# A minibinder for a CUB domain-containing protein from Acari

The target is a CUB domain-containing protein from Acari, and the sequence shown may be just one domain of it.

Target sequence: MYKCDRMFISNPDGLKNGTFRSPHMTNEQKHSRQCIYTFIAAENERIQISFSLFDLRGSTPDCSGEYVDLYTELEEPSQDLITTPFGGRYCGRTVPRKRISMYQTLVFGFYTDQKQVDDRVFEGYYEFIDAKLLLYNKYREESLMS

Starting binder: DDEDEDDEIFERRRRFLRLLLSFFKRNGIPPSFLISFFEHLRSIHKNFSGSSGSTKRVKYNFGGIEFVFQGNFSNDSEEEFFDEMAEFAREQQ

Predicted starting complex, target first:
Amino acid sequence: MYKCDRMFISNPDGLKNGTFRSPHMTNEQKHSRQCIYTFIAAENERIQISFSLFDLRGSTPDCSGEYVDLYTELEEPSQDLITTPFGGRYCGRTVPRKRISMYQTLVFGFYTDQKQVDDRVFEGYYEFIDAKLLLYNKYREESLMS
Amino acid sequence: DDEDEDDEIFERRRRFLRLLLSFFKRNGIPPSFLISFFEHLRSIHKNFSGSSGSTKRVKYNFGGIEFVFQGNFSNDSEEEFFDEMAEFAREQQ
Repeated sequence: MYKCDRMFISNPDGLKNGTFRSPHMTNEQKHSRQCIYTFIAAENERIQISFSLFDLRGSTPDCSGEYVDLYTELEEPSQDLITTPFGGRYCGRTVPRKRISMYQTLVFGFYTDQKQVDDRVFEGYYEFIDAKLLLYNKYREESLMS
Repeated sequence: DDEDEDDEIFERRRRFLRLLLSFFKRNGIPPSFLISFFEHLRSIHKNFSGSSGSTKRVKYNFGGIEFVFQGNFSNDSEEEFFDEMAEFAREQQ
């Protein structure tokens, strides 16, 4: 909520990558929490994310108490997430596969009911990549599969 | 030529700012947050001695959201970007 939402804004004239990690949770916080991670790329960029650590409660497909919802197909950065279909719900120790955003915005929500103090964590890497590079790579992949 | 490239960069930066303002407005975040954000980045750039090859991650907390931005903060192009974004954002208030 207040201290756990993150917004990663592209630096068109500088560094294109960085890391993200799960928020620090304290024993004093015993209520359900939602932490929204938003990545906003420049017009000529897309967002690539990958998780290097992923260890949440539960196991797929039963992710009821703690999970990450990933939104990679947001056409407009201001779309209401509540009404937007998400691209998958992840929990447990199964690391989500690498994702590249369809457009200029990628969002994931981390939800936890905080019913117990735990060391559950995720860590990952993000990159704002040139959309022209993605086009070249897609063309190459389609040629190989044809 | 060179003037066409500068115009394209300028317009791209303005479109990016409009994108950010639209996102902030729809999420109930006032445009003044964006102005403060880029002014903060500018102040970091101004005060940073610019260690060669140094990378700096800036975390700016405003309105209960942590904004994350990365750069080396010795790049003249970054300085121009921060100035233009802050000025343009003021014009949109």

Every structure and binding outcome here comes from computation rather than measurement.

## Trial 1: R26Y

Judged against the starting design, R26Y makes essentially no difference to predicted binding. Arg26, on the binder's first helix, lies against the target's Ser78 and hydrogen-bonds to it. Tyrosine gives up that bond but rests on both Pro77 and Ser78 of the target. Either the bond matters little or the ring contact compensates for it. The starting design remains the current lead.

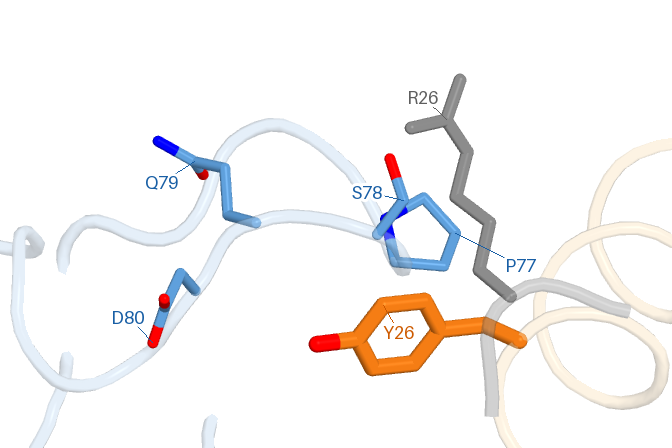
R26Y beside the target's Pro77 and Ser78, with the old side chain in gray, the new one in orange and target residues in blue. Throughout, dashed lines are the polar contacts of just the one model drawn; a bond that most other predictions lack is treated as absent in the text.

## Trial 2: L19A, F37I and F69R

Together, L19A, F37I and F69R send predicted binding sharply down. In the current lead, Leu19 on the first helix meets the target's Ile40, Pro77 and Gln104. Phe37 on the second helix touches the target's Ile9, and Phe69 on the second strand covers its Ile9, Ser10 and Asn11.

The variant cannot be placed reliably on the target. Shrinking Leu19 or putting a charge beside the target's Ile9 could each be costly, but this trial cannot separate the mutations. None is kept.

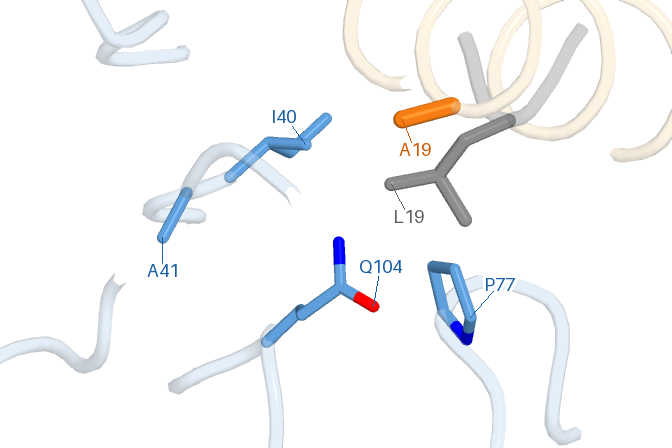
L19A near the target's Ile40, Pro77 and Gln104, with the variant overlaid on the earlier design's pose.

## Trial 3: L19V, F23Y and G71W

The combination of L19V, F23Y and G71W severely compromises predicted affinity. The binder's Phe23 sits on a largely nonpolar patch formed by the target's Met7, Thr38, Ile40 and Pro77, the last two shared with Leu19. Gly71, in a binder loop, only grazes the target's Asn11 and Leu15.

No trustworthy binding arrangement emerges. Valine has less reach than leucine, tyrosine brings a hydroxyl to a greasy surface, and tryptophan needs far more room than glycine. Any of these might be responsible, and the set is dropped.

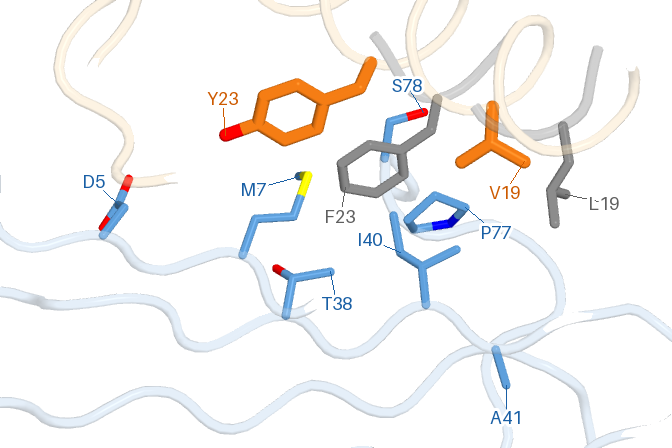
F23Y and L19V by the target's Met7, Thr38, Ile40 and Pro77.

## Trial 4: H40K

H40K in the binder greatly weakens predicted binding. His40, on the second helix, makes no consistent contact with the target, yet the lysine variant has no dependable docked position. The contacts do not explain this, though an effect on the binder's own fold is possible. His40 stays.

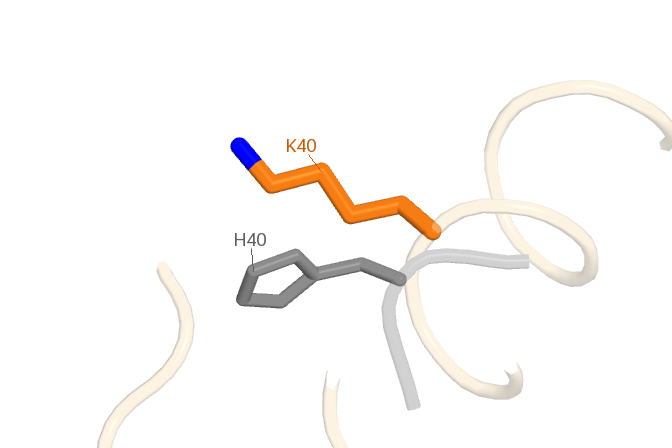
H40K, with the variant overlaid on the earlier design's pose and no target residue near enough to show.

## Trial 5: F16D

The modelled interaction between the target and the F16D variant suffers badly. Phe16, on the binder's first helix, nestles among the target's Ile9, Pro12, Ala41 and Ala42. With aspartate there, no convincing complex forms in the prediction. The likely reason is that a short, charged side chain cannot cover this nonpolar surface and is costly to remove from water. Phe16 is retained.

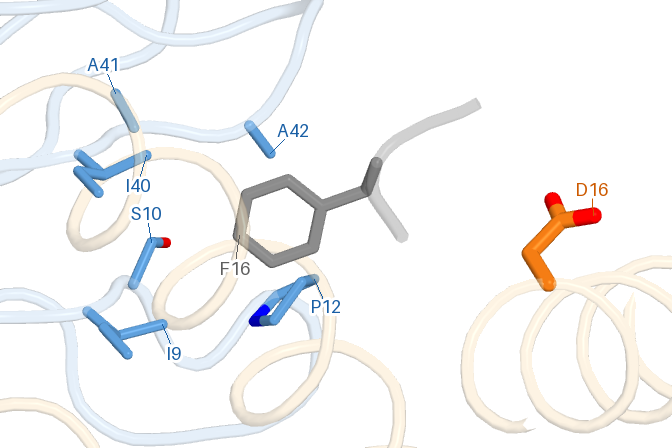
F16D among the target's Ile9, Pro12, Ala41 and Ala42, with the variant superposed on the earlier pose.

## Trial 6: R13Y

For the R13Y variant, predicted binding deteriorates. Arg13, on the first helix, forms a salt bridge with Asp13 in a target loop. Tyrosine has no positive charge to offer, and the variant's placement becomes uncertain. This suggests that the charge pair helps position the helix, so the arginine stays.

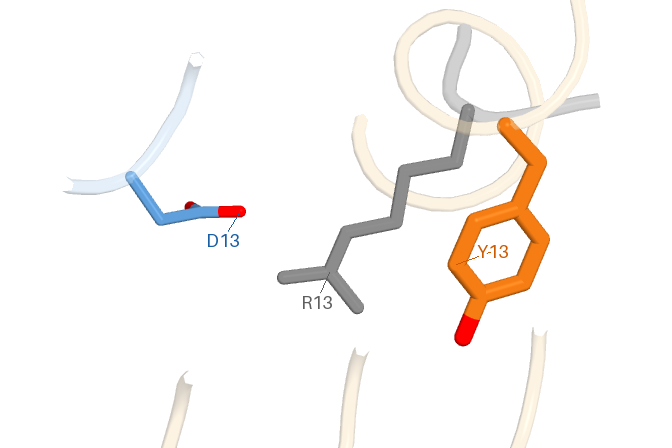
R13Y near the target's Asp13, with the variant superposed on the earlier pose.

## Trial 7: Q70E

Compared with the current lead, Q70E confers much poorer predicted binding. Gln70, on the second strand, hydrogen-bonds through its backbone to the target's Asn11. It also leans on the target's Leu15 and bonds to the backbone of its Asn17.

The variant finds no reliable position. Glutamate has nearly the same shape as glutamine, but its charged side chain cannot donate a hydrogen bond, which may be what the Asn17 backbone requires. The mutation is discarded.

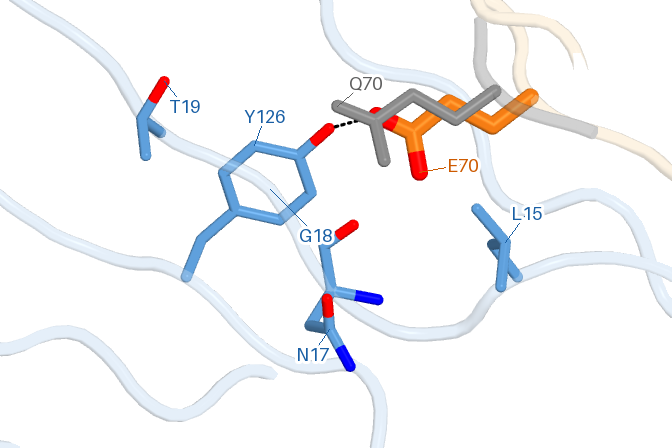
Q70E beside the target's Leu15, Asn17 and Thr19.

## Trial 8: F69I

With F69I, predicted binding moves sharply upward. Isoleucine touches the same target residues as phenylalanine does: Ile9, Ser10 and Asn11. Elsewhere, the binder's Arg57, already bonded to the target's Thr19, gains a hydrogen bond to that residue's backbone.

Position 69 follows the binder's Glu66 and Val68, whose backbones pair with the target's Asp5, Met7 and Ile9 as in a β-sheet. Isoleucine is β-branched, favors strands and is more compact than phenylalanine, so it may help this pairing settle while keeping the surface nonpolar. The F69I variant becomes the current lead.

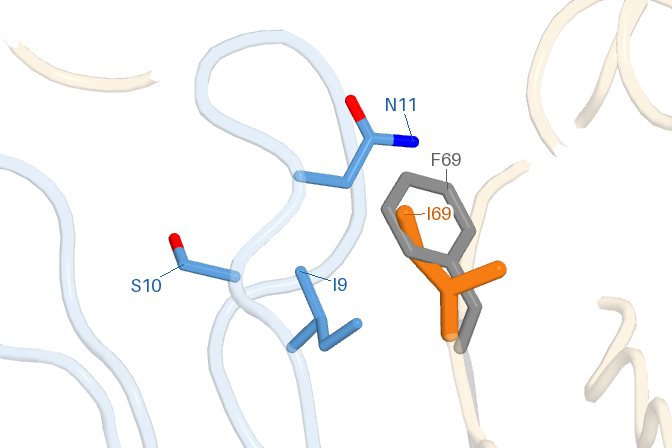
F69I against the target's Ile9, Ser10 and Asn11.

## Trial 9: I65V

The I65V mutation heavily compromises predicted affinity. Ile65, on the binder's second strand just before the paired segment, rests against the target's Asp5 and Arg6. Valine is only one carbon smaller, yet the variant cannot be docked with confidence. The extra reach may steady this end of the strand, although the contacts hardly account for so large an effect. Ile65 stays.

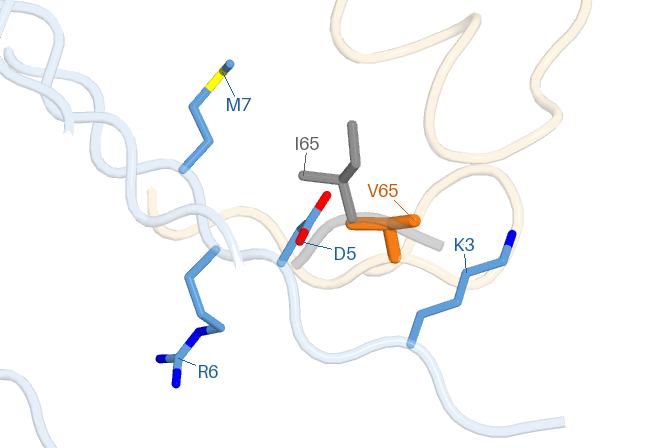
I65V near the target's Asp5, Arg6 and Met7.

## Trial 10: F23L

F23L greatly weakens predicted binding. Where phenylalanine spans the target's Met7, Thr38, Ile40 and Pro77, leucine reaches only Met7, and the binder shifts.

In the new position, the binder's Arg18 and Arg26 form salt bridges with the target's Glu76 and Asp5, respectively. However, the bridge from Arg13 to the target's Asp13 disappears, as do the contacts of Arg15 with the target's Glu43 and Phe16 with its Pro12. The broad ring seems to hold the whole helix in place, and it is retained.

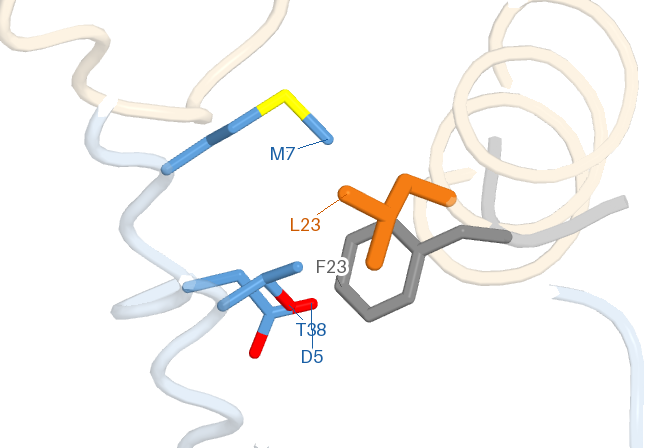
F23L by the target's Asp5, Met7 and Thr38, with the old binder overlaid on the new pose.

## Trial 11: R15K, L20V and F67M

The computed interaction suffers greatly with R15K, L20V and F67M. On the first helix, Arg15 forms a salt bridge with the target's Glu43, and Leu20 touches its Ile9 and Ile40. Neither replacement keeps a stable contact. On the second strand, Met67 preserves Phe67's contact with the target's Met7 and also reaches its Ile9.

The binder moves, gaining contacts through its strands while Arg13 loses the target's Asp13 and Phe16 loses its Pro12 and Ala41. Apparently the gains cannot offset a loosened helix, though no single mutation can be blamed. The current lead stands.

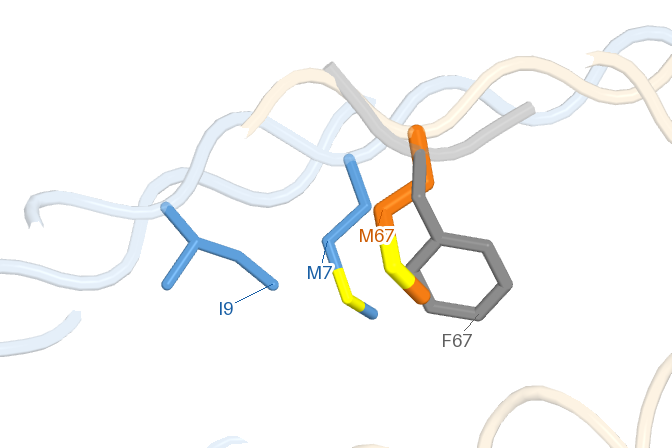
F67M next to the target's Met7 and Ile9.

## Trial 12: F16L, R26K and Q70N

For the variant with F16L, R26K and Q70N, binding is predicted to worsen. Leu16 retains only Pro12 from the target patch that phenylalanine covers. Lys26 stays against the target's Ser78 and bonds to its backbone. Asn70 preserves glutamine's contacts and adds a hydrogen bond to the target's Tyr126.

Reduced coverage at position 16 is a plausible cause, but the mutations are tested together, and none is carried forward.

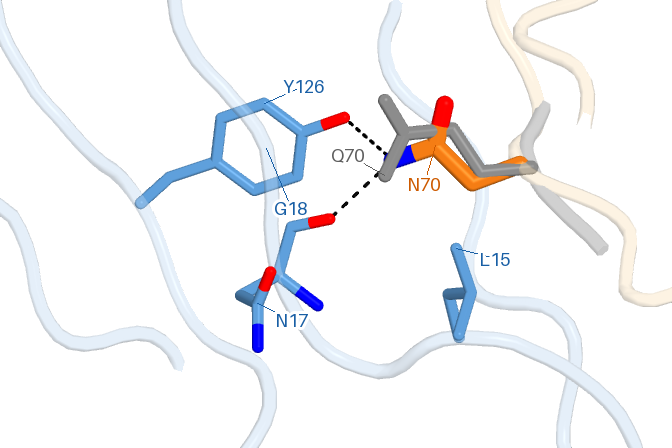
Q70N beside the target's Leu15, Asn17 and Tyr126.

## Trial 13: I69S

Against the current lead, I69S confers far weaker predicted binding. Ile69 lies over the target's Ile9, Ser10 and Asn11, whereas the serine variant has no credible bound position. Serine is small, polar and less inclined to form strands. The advantage of isoleucine over phenylalanine therefore seems to involve shape and nonpolar bulk as well as compactness. Ile69 stays.

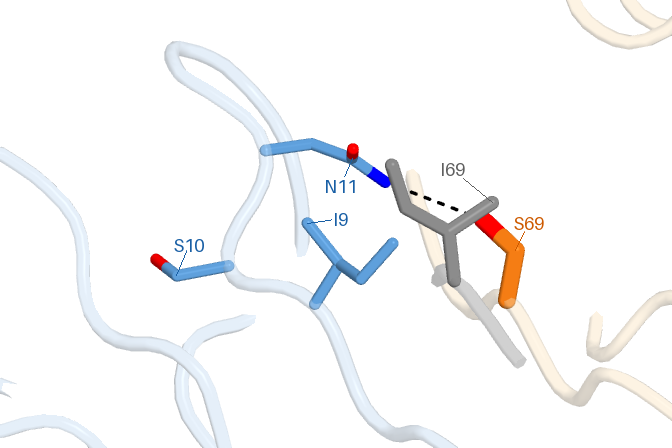
I69S at the target's Ile9, Ser10 and Asn11.

## Trial 14: F37I, G63D and N72S

With F37I, G63D and N72S, predicted binding goes up. Ile37 gives up phenylalanine's contact with the target's Ile9. In the binder's loops, Asp63 has no lasting contact where glycine brushes the target's Lys3, and Ser72 just reaches the target's Leu15 where asparagine has no steady partner.

Elsewhere, Phe81 on the binder's third helix gains contact with the target's Asn11 as Ile69 loses it, and Ile65 leaves the target's Arg6. These small changes do not clearly explain the gain or assign it to one mutation. All three are carried into the new current lead.

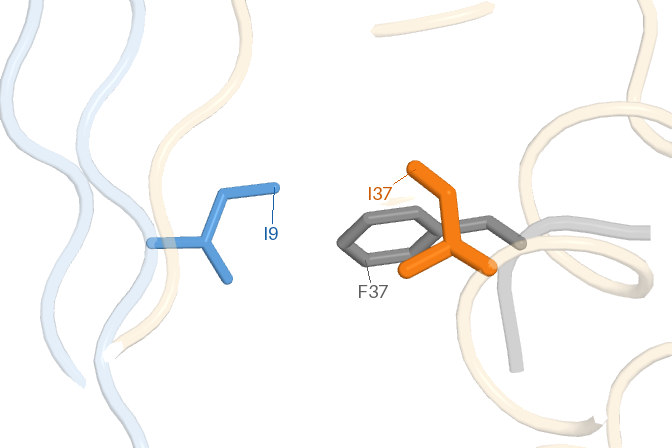
F37I near the target's Ile9.

## Trial 15: R12G, K56L and F82P

Combining R12G, K56L and F82P greatly compromises predicted affinity. The binder's Arg12 lies along the target's Glu43 and Asn44, while glycine scarcely reaches Glu43. Phe82 touches the target's Asn11, and proline does not hold that contact. Binder position 56 has no regular partner with either residue.

Despite some new contacts elsewhere, Leu19 parts from the target's Ile40 and Gln104, and Arg57 loses its bond to the target's Thr19 backbone. Glycine and proline both tend to destabilize helices, so the first and third helices may be disturbed. The set is not kept.

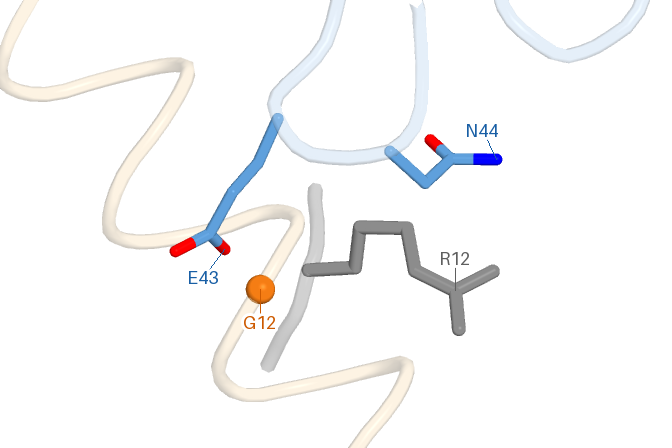
R12G beside the target's Glu43 and Asn44.

## Trial 16: F16L

F16L on its own greatly weakens predicted binding. In the current lead, Phe16 contacts the target's Ser10, Pro12, Ile40, Ala41 and Ala42. The leucine variant cannot be placed with any certainty. Taken with F16D, this suggests that the site needs the ring's breadth as well as its hydrophobicity. It also supports the suspicion raised in trial 12, although the background differs. Phe16 stays.

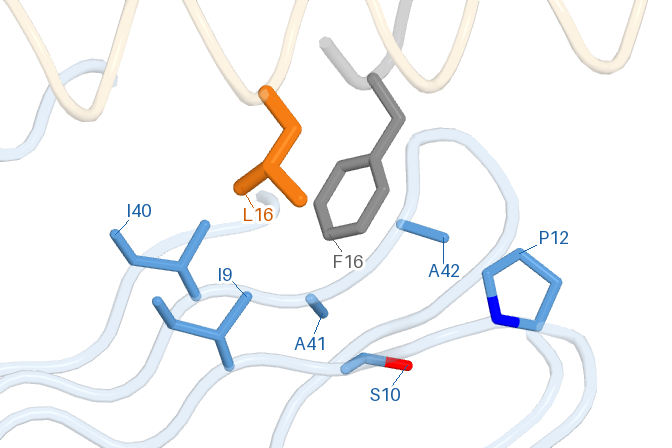
F16L among the target's Pro12, Ile40, Ala41 and Ala42, with the variant overlaid on the earlier pose.

## Trial 17: S22K

The modelled interaction is essentially unaffected by S22K. Ser22, on the first helix, has no persistent target contact. Lysine forms a salt bridge with the target's Glu76 and touches its Pro77. A charge pair at the rim may gain little because water already solvates both partners well. The mutation is not adopted.

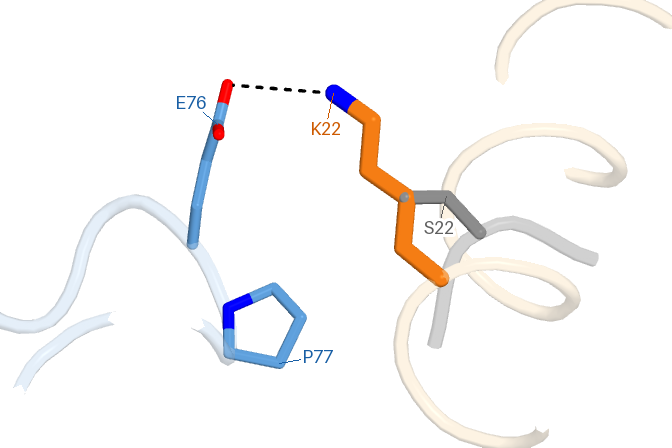
S22K by the target's Glu76 and Pro77.

## The final design

The best design comes from trial 14 and carries F37I, G63D, F69I and N72S. It is predicted to bind far better than the starting design, with a confidently modelled interface.

Final binder: DDEDEDDEIFERRRRFLRLLLSFFKRNGIPPSFLISIFEHLRSIHKNFSGSSGSTKRVKYNFDGIEFVIQGSFSNDSEEEFFDEMAEFAREQQ

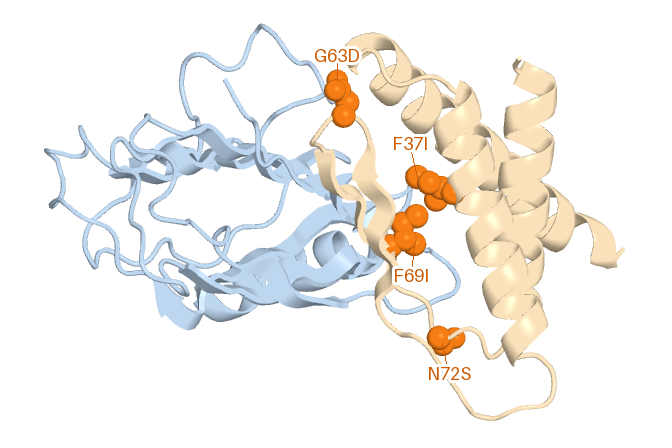
The final complex, with the target in pale blue, the binder in pale orange and side chains that differ from the start as orange spheres.

## What this target wants from a binder

The predictions favor a helix that covers the target's nonpolar surface around Met7, Ile9, Pro12, Ile40 and Pro77. Binder positions 16 and 23 do best with phenylalanine, and leucine falls well short at both. Leu19 and Leu20 fill the space between them, although their replacements are tested only in combinations. Arg13 and Arg15 pair with the target's Asp13 and Glu43, with more direct evidence for Arg13.

The predictions also favor a strand paired through binder residues 66 and 68 with the target's Asp5 to Ile9 segment. Isoleucine is preferred at positions 65 and 69, and a neutral amide at 70. The binder's Arg57 bonds to the target's Thr19, while Ser77, Glu78, Phe81 and Phe82 on its third helix meet the target's Asn11 to Asp13 loop.

The changes to avoid, by these predictions, are smaller side chains at 16, 23 or 65, negative charge at 16 or 70, serine at 69, and probably glycine or proline within the helices. The mutations tried at rim positions 22 and 26 make little difference, whereas H40K shows that a binder residue without steady target contact can still matter.